Side-chain swaps in an antibody against a DUF2188 domain

The target, a DUF2188 domain-containing protein from Sinimarinibacterium sp. CAU 1509: MRVTTGFMLYVEGKPTKVSPTLKEAKEQAAAYLPAGVPLKIESHVAPAPSQAWNYDHTLQQWVEQR

The starting antibody Fv: VH: EVQLVESGGGLVQPGGSLRLSCAASGFTLSEYDMHWVRQATGKGLEWVSGISGGGIIAYPDSVKGRFTISRENAKNSLYLQMNSLRAGDTAVYYCARDGGGGGEPNYGMDVWGQGTTVTVSS VL: DIQMTQSPSTLSASVGDRVTITCRASQSIYFDLAWYQQKPGKAPKLLIYKASTLQSGVPSRFSGSGSGTEFTLTISSLQPDDFATYYCKQDFSWYTFGQGTKVEIK

Computed backbone of the complex, before any changes:
Amino acid sequence: MRVTTGFMLYVEGKPTKVSPTLKEAKEQAAAYLPAGVPLKIESHVAPAPSQAWNYDHTLQQWVEQR
Amino acid sequence: EVQLVESGGGLVQPGGSLRLSCAASGFTLSEYDMHWVRQATGKGLEWVSGISGGGIIAYPDSVKGRFTISRENAKNSLYLQMNSLRAGDTAVYYCARDGGGGGEPNYGMDVWGQGTTVTVSS
Amino acid sequence: DIQMTQSPSTLSASVGDRVTITCRASQSIYFDLAWYQQKPGKAPKLLIYKASTLQSGVPSRFSGSGSGTEFTLTISSLQPDDFATYYCKQDFSWYTFGQGTKVEIK
């Protein structure tokens, strides 16, 4: 069984690119910020539970989803 | 020099299986997103599988459940296991590297192999 | 799935002509589009990524433009080496290629 690790960027609910770090996923998301669309990053750190962050355009911040 | 070399193509009957290999040299395969892309004779290009540097895998609906991408980091090699083959799977299969890597989005598929031919025929 | 439609399917042109190829996406793909050149019997070659950025080693007569749903590849002065089939590919959500445009030199 392969252990996979990465941070998937979702733009308008569609998966786009996987980055090796959260920082790089946030950098990737920067290209879509002007569009004002829903942005989500989801971690894939098997076997650990996934974490997620949504971008709040009003606050201009990534907010961890709980 | 950066290079990808595919192998394992051949003639197979419908319902059969085949395993393609892609040997990478000049770079570390697991640092890049890697893909398989196919092309039927006289037709366009079709993406059929991808694996991210971190090991996240994707398939289009046309091959999902039948094809399995994998890699072997120790051999710097990418694989495509193809099962339940159909006549419509007949194509040249290319291995390709996504040039973007982690944090460098959408730099296109900048390195391609020469292709290996799969023929599915009775 | 995101569909990519190229036009024209085939064109004939003379050396020195300006050639324009169009690619349309079924939904916005932002700037996430690449262009490839393919000659018979060979693997595709990346020309342009992120809609307008020229890949290293590609002649400057190639350029790309567009965003959202409509994109163009332009060859400013067609050369003998440029007869080939050209493909667009969306990179926004996984990958979809256009059906290709064959450029034939008279």

The site spans the target's N-terminal residues R2 to G6, a mostly strand stretch from M8 to V18, a helix bearing Q28, Y32 and A35, and H44 on another strand. The heavy chain meets the N-terminus, V18, Q28 and H44, while the light chain covers M8 to T16, Y32 and A35. Residues are numbered sequentially along each chain, not by an antibody scheme. Nothing here is measured: all structures and effects on binding are a model's predictions.

1. The first swap is heavy G55V, in CDR-H2, where glycine grazes target R2 and T4. The mutant ranks about level with the start and is set aside. Valine rests against target V3 and the pose shifts: light Q27 trades packing on target K14 for a hydrogen bond, and heavy S52 leaves target V18. Gains and losses may cancel.

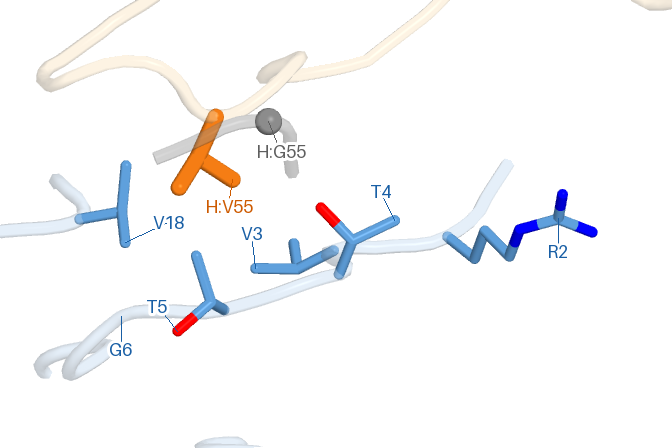
Heavy G55V near target R2, V3 and T4, with the old side chain gray, the new one orange and target residues blue. These views use one predicted model apiece and draw its polar contacts as dashes; only those that persist from model to model count as bonds in the text.

2. Light F92P replaces a CDR-L3 ring lying against target V11, K14, T16 and Y32. This mutant ranks far worse, and the model cannot place it reliably. Proline probably covers too little of this largely nonpolar patch, and may also distort the loop.

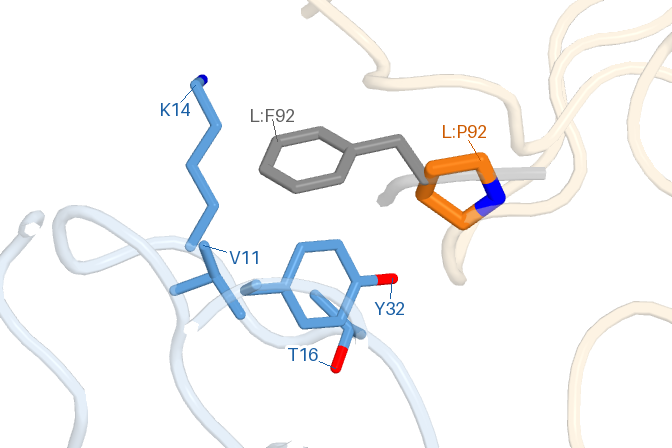
Light F92P with target V11, K14, T16 and Y32.

3. Light S93V alters the neighboring serine, which touches target K14 and hydrogen-bonds to the backbone of target P15. The ranking falls steeply, leaving no dependable pose. Valine has no hydroxyl, so loss of that bond is a plausible cause.

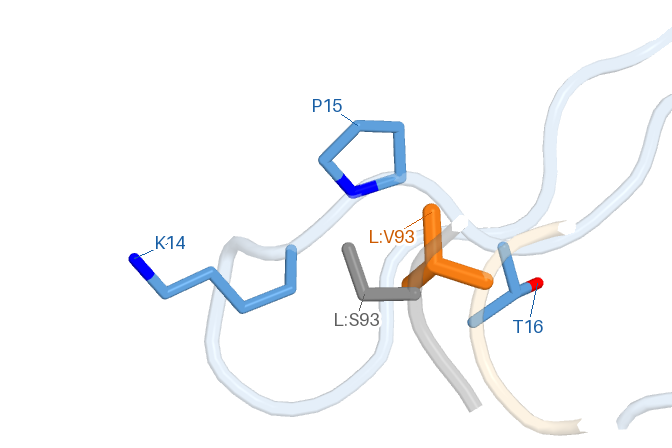
Light S93V beside target K14, P15 and T16.

4. Heavy E104S shortens a CDR-H3 glutamate that has no lasting target contact. The mutant ranks better and becomes the best design so far. Serine only brushes target K17 and Q28, which hardly explains the gain; shedding a charge that is costly to dehydrate may help.

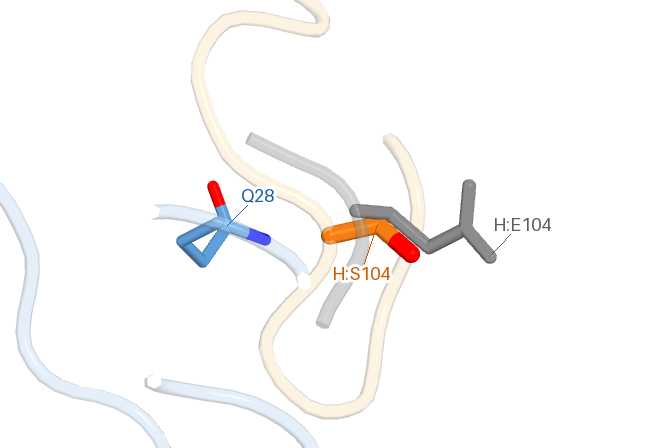
Heavy E104S near target Q28.

5. Heavy G103Q adds a side chain where the glycine backbone hydrogen-bonds to target Q28. The ranking is essentially unchanged, and glycine stays. Glutamine skims target E24, while light Y95 gains packing and a hydrogen bond with target K17, perhaps offsetting the lost link to Q28.

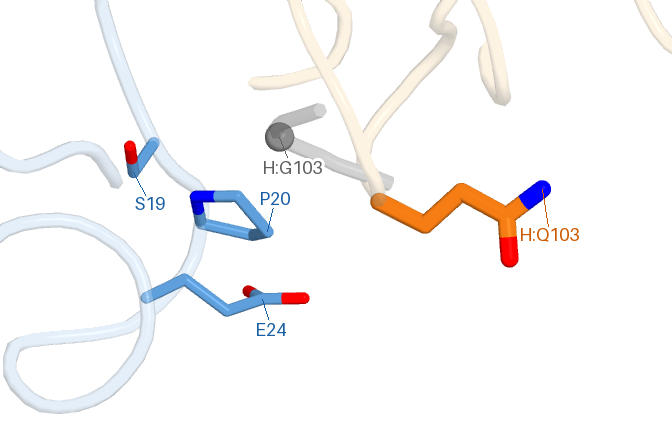
Heavy G103Q with target S19, P20 and E24.

6. This mutant combines heavy D33P, S52D and G103V with light F92W. Heavy D33 has no regular partner, S52 contacts target V18 and G103 bonds to target Q28; light F92 covers the patch around target V11. It ranks far worse, with no trustworthy placement. A charge beside nonpolar V18 or an oversized ring at light 92 could be responsible, but the swaps cannot be separated.

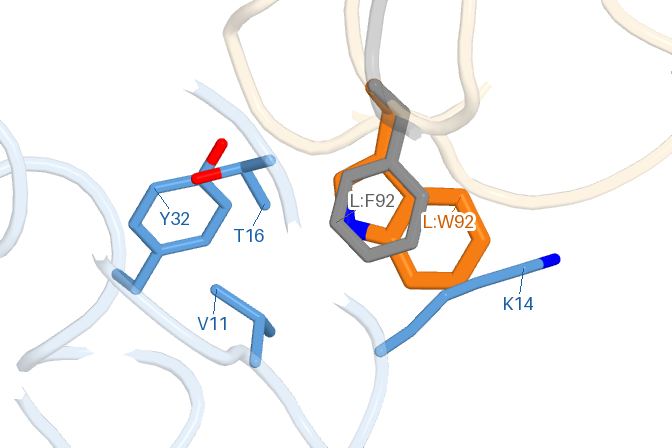
Light F92W with target V11, K14, T16 and Y32.

7. Light S93V returns, now alongside heavy S104, again replacing the serine that touches target K14 and bonds to the P15 backbone. Once more the mutant ranks far worse and its pose is uncertain. The improvement in CDR-H3 apparently cannot compensate.

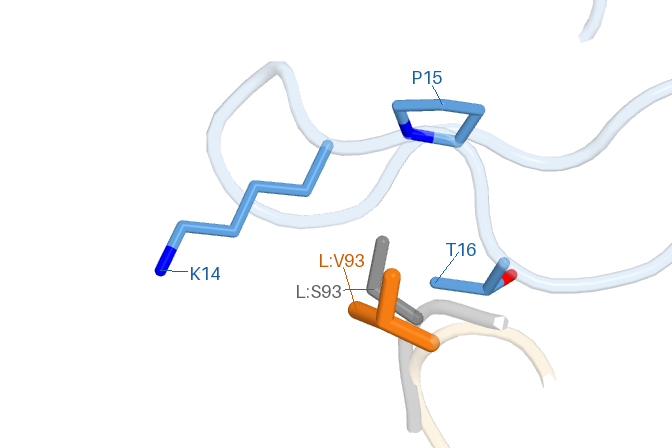
Light S93V next to target K14, P15 and T16.

8. Heavy S104N, P105M and N106S accompany light Y30I. The heavy residues lightly touch target K17 or Q28, whereas light Y30, in CDR-L1, lies against target V11, Y32 and A35 and hydrogen-bonds to E12. The result ranks far worse and yields no credible complex. Losing the well-connected tyrosine is the natural suspect, though the CDR-H3 swaps may contribute.

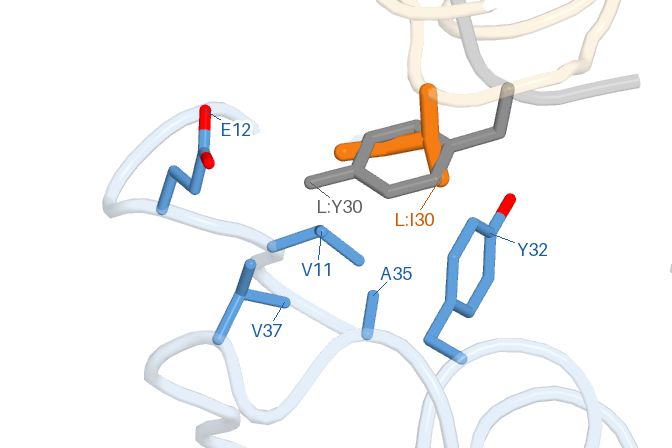
Light Y30I with target V11, E12, Y32 and A35.

9. Heavy G55P replaces a glycine that now just reaches target T4. It ranks worse than the best design so far. Proline makes only glancing contact with target T4, T5 and H44. Since valine is tolerated here, proline's constrained backbone is a likelier problem than its bulk.

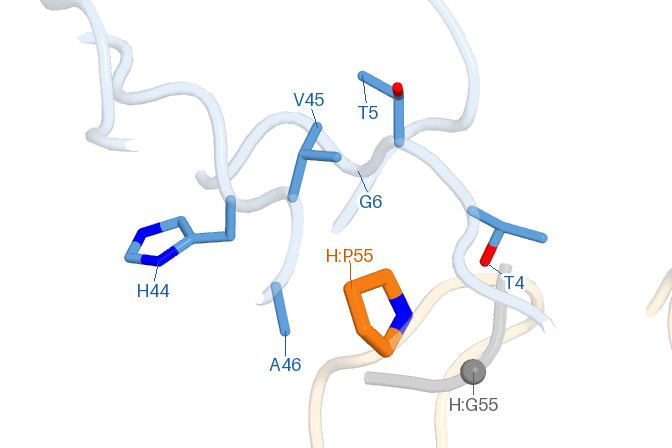
Heavy G55P near target T4, T5 and H44.

10. Heavy L29F enlarges a CDR-H1 residue with no persistent target contact. The mutant ranks better and is carried forward. Phenylalanine also stays clear of the target, so direct contacts offer no explanation. This position usually points into the antibody's core, where a ring might steady the nearby loops.

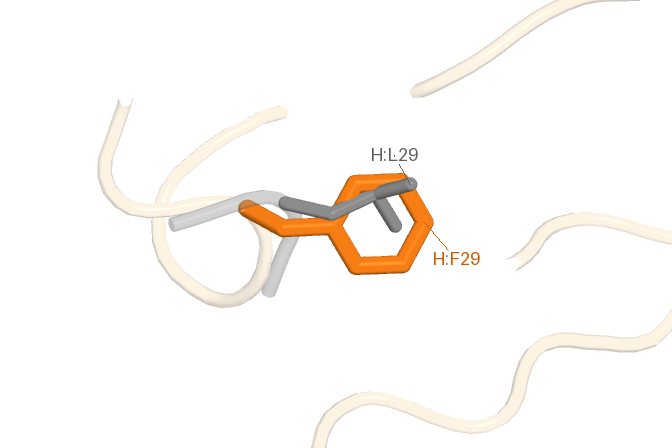
Heavy L29F, with no target residue close enough to be drawn.

11. Heavy S52T, I57M and G103L are joined by light F92M. Beforehand, heavy S52 contacts target V18, I57 grazes target R2 and G103 bonds to target Q28, while light F92 spans target V11, K14, T16 and Y32. The combination ranks worse. Threonine keeps V18, heavy M57 loses R2, and leucine moves against target P20. Light M92 retains V11 and forms a backbone hydrogen bond to T16, but gives up packing on K14, T16 and Y32. A flexible chain may substitute poorly for a flat ring, although no swap is tested alone.

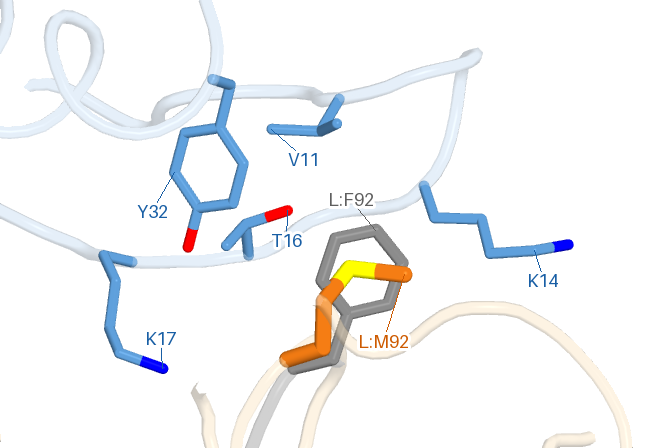
Light F92M with target V11, K14, T16 and Y32.

12. Heavy G55Q, I57T, A58K and N106Y are made together. At this stage the G55 backbone hydrogen-bonds to target R2, I57 brushes R2, A58 has no stable contact, and N106 rests on target K17. The mutant ranks better, and all four swaps are kept. Q55 preserves the backbone bond and adds packing on target T4; T57 still skims R2, and K58 just reaches target T16 and V18. Y106 makes no lasting contact, but neighboring heavy Y107 now lies against K17 and hydrogen-bonds to target Q28. Closer fits in both loops may explain the gain, with no single swap provably responsible.

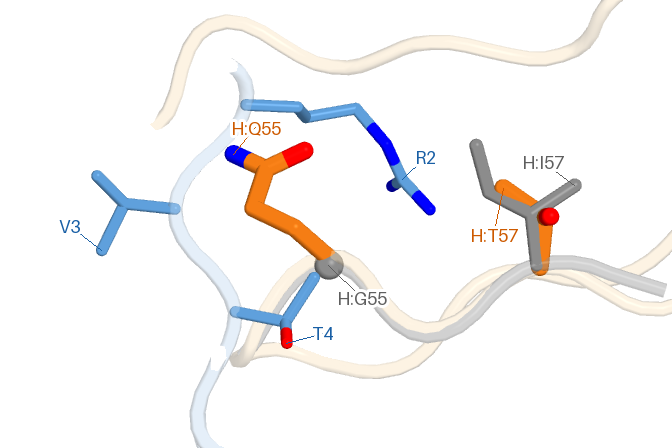
Heavy G55Q and I57T beside target R2, V3 and T4.

13. Light S93T adds a methyl group to the serine that contacts target K14 and bonds to the P15 backbone. The ranking barely moves, so serine remains. Threonine keeps both interactions, although light Q27 slips off K14. Because threonine resembles valine in shape, the contrast between them suggests that the hydroxyl is what matters.

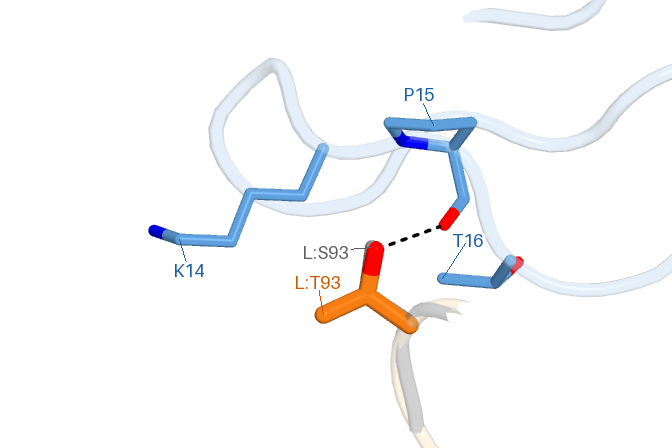
Light S93T beside target K14, P15 and T16.

14. Heavy S52K and D98E are paired with light Y30F and F92H. Heavy S52 contacts target V18 and D98 grazes target K17; light Y30 and F92 share target V11 and Y32, with Y30 also bonding to E12. This mutant ranks far worse, and its position is unresolved. Phenylalanine cannot make the E12 bond, histidine is smaller and more polar than the ring it replaces, and lysine may crowd V18. Any of these could contribute.

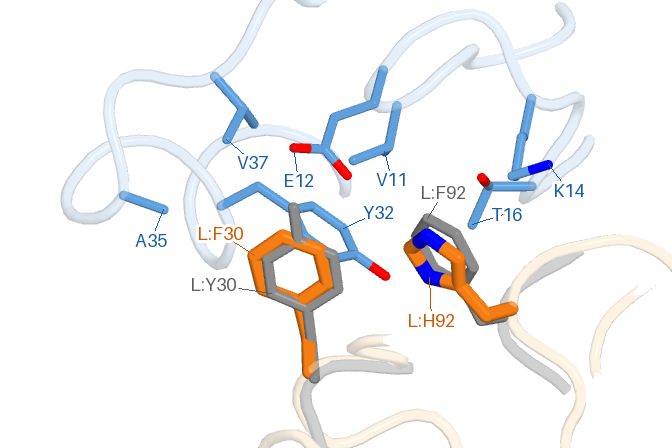
Light Y30F and F92H with target V11, E12, K14 and Y32.

15. Light Y30R, made alone, replaces the tyrosine that lies on target V11 and Y32 and bonds to E12. It ranks far worse, without a convincing pose. Arginine could in principle pair with E12, but that possibility does not seem to replace an aromatic ring against V11 and Y32.

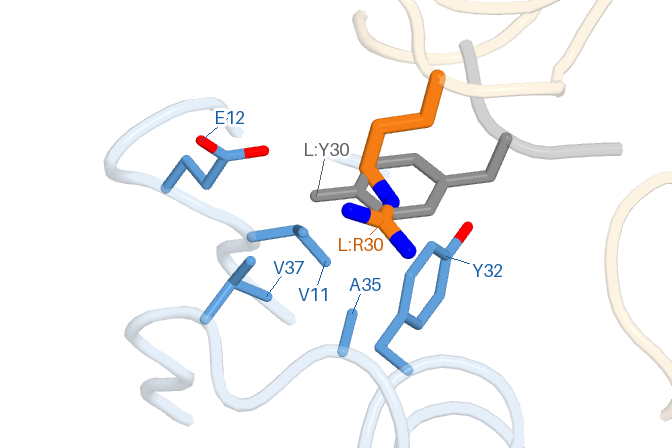
Light Y30R with target V11, E12 and Y32.

16. Heavy Q55E and I56G come with light Y30L and F92R. Heavy Q55 engages target R2 and T4, I56 nestles among target T4, G6, V18 and H44, and the two light rings flank target V11 and Y32. The ranking drops sharply, and no reliable arrangement emerges. Nonpolar packing is probably stripped from both chains at once, so individual costs remain unknown.

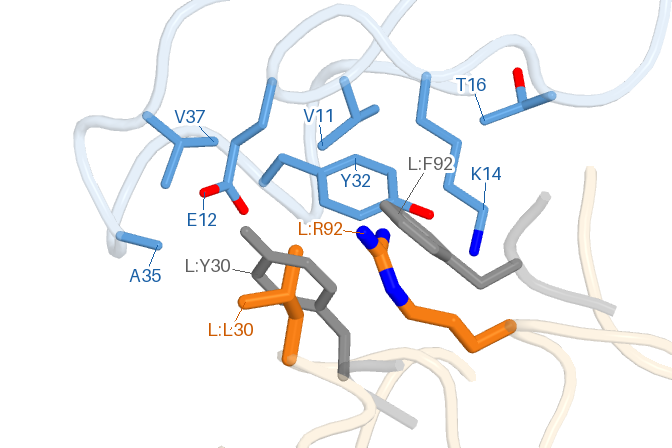
Light F92R and Y30L with target V11, E12, K14 and Y32.

17. Light Q27P changes a CDR-L1 glutamine that leans on target K14. The mutant ranks about the same and is not adopted. Proline touches K14 only faintly, suggesting that this contact contributes little.

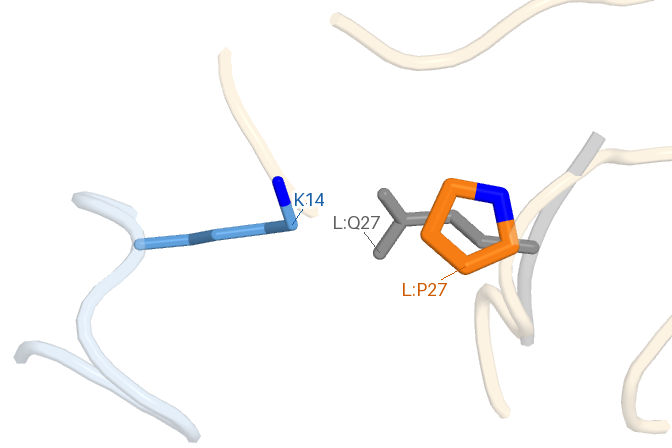
Light Q27P near target K14.

The best design overall is mutant 12, carrying heavy L29F, G55Q, I57T, A58K, E104S and N106Y with an unchanged light chain. It ranks far better than the start, and its interface is predicted with confidence.

Its sequence: VH: EVQLVESGGGLVQPGGSLRLSCAASGFTFSEYDMHWVRQATGKGLEWVSGISGGQITKYPDSVKGRFTISRENAKNSLYLQMNSLRAGDTAVYYCARDGGGGGSPYYGMDVWGQGTTVTVSS VL: DIQMTQSPSTLSASVGDRVTITCRASQSIYFDLAWYQQKPGKAPKLLIYKASTLQSGVPSRFSGSGSGTEFTLTISSLQPDDFATYYCKQDFSWYTFGQGTKVEIK

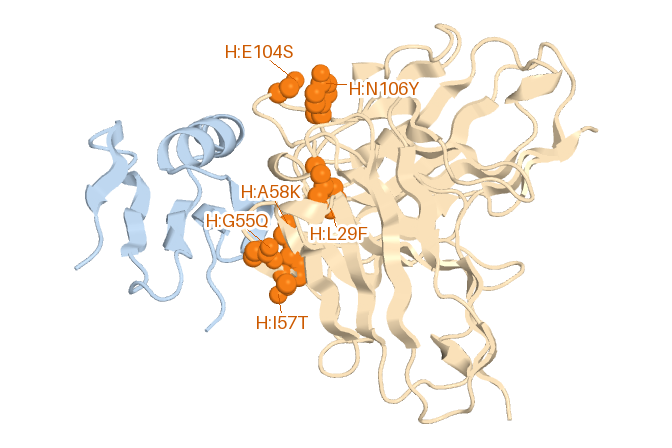
The final complex, with the target pale blue, the binder pale orange and side chains that differ from the start as orange spheres.

For this target, the predictions favor aromatic rings against V11 and Y32: tyrosine at light 30, whose hydroxyl also reaches target E12, and phenylalanine at light 92. They also favor a small hydroxyl side chain, serine or threonine, at light 93 to meet the target P15 backbone. Light D32 bonds to target Y32 and light W94 covers target M8 and P15, though neither is varied.

In the modelled heavy chain, the G54 and Q55 backbones bond to the target's N-terminal stretch, small S52 and nonpolar I56 cover target V18, and Y107 engages target K17 and Q28. Their separate worth is less certain. Heavy F29 and S104 each improve the ranking with little or no direct contact.

The predictions argue most clearly against proline at light 92 or heavy 55, valine at light 93 and arginine at light 30. More broadly, every mutant that replaces light Y30 or F92 ranks worse, so both rings are best left in place.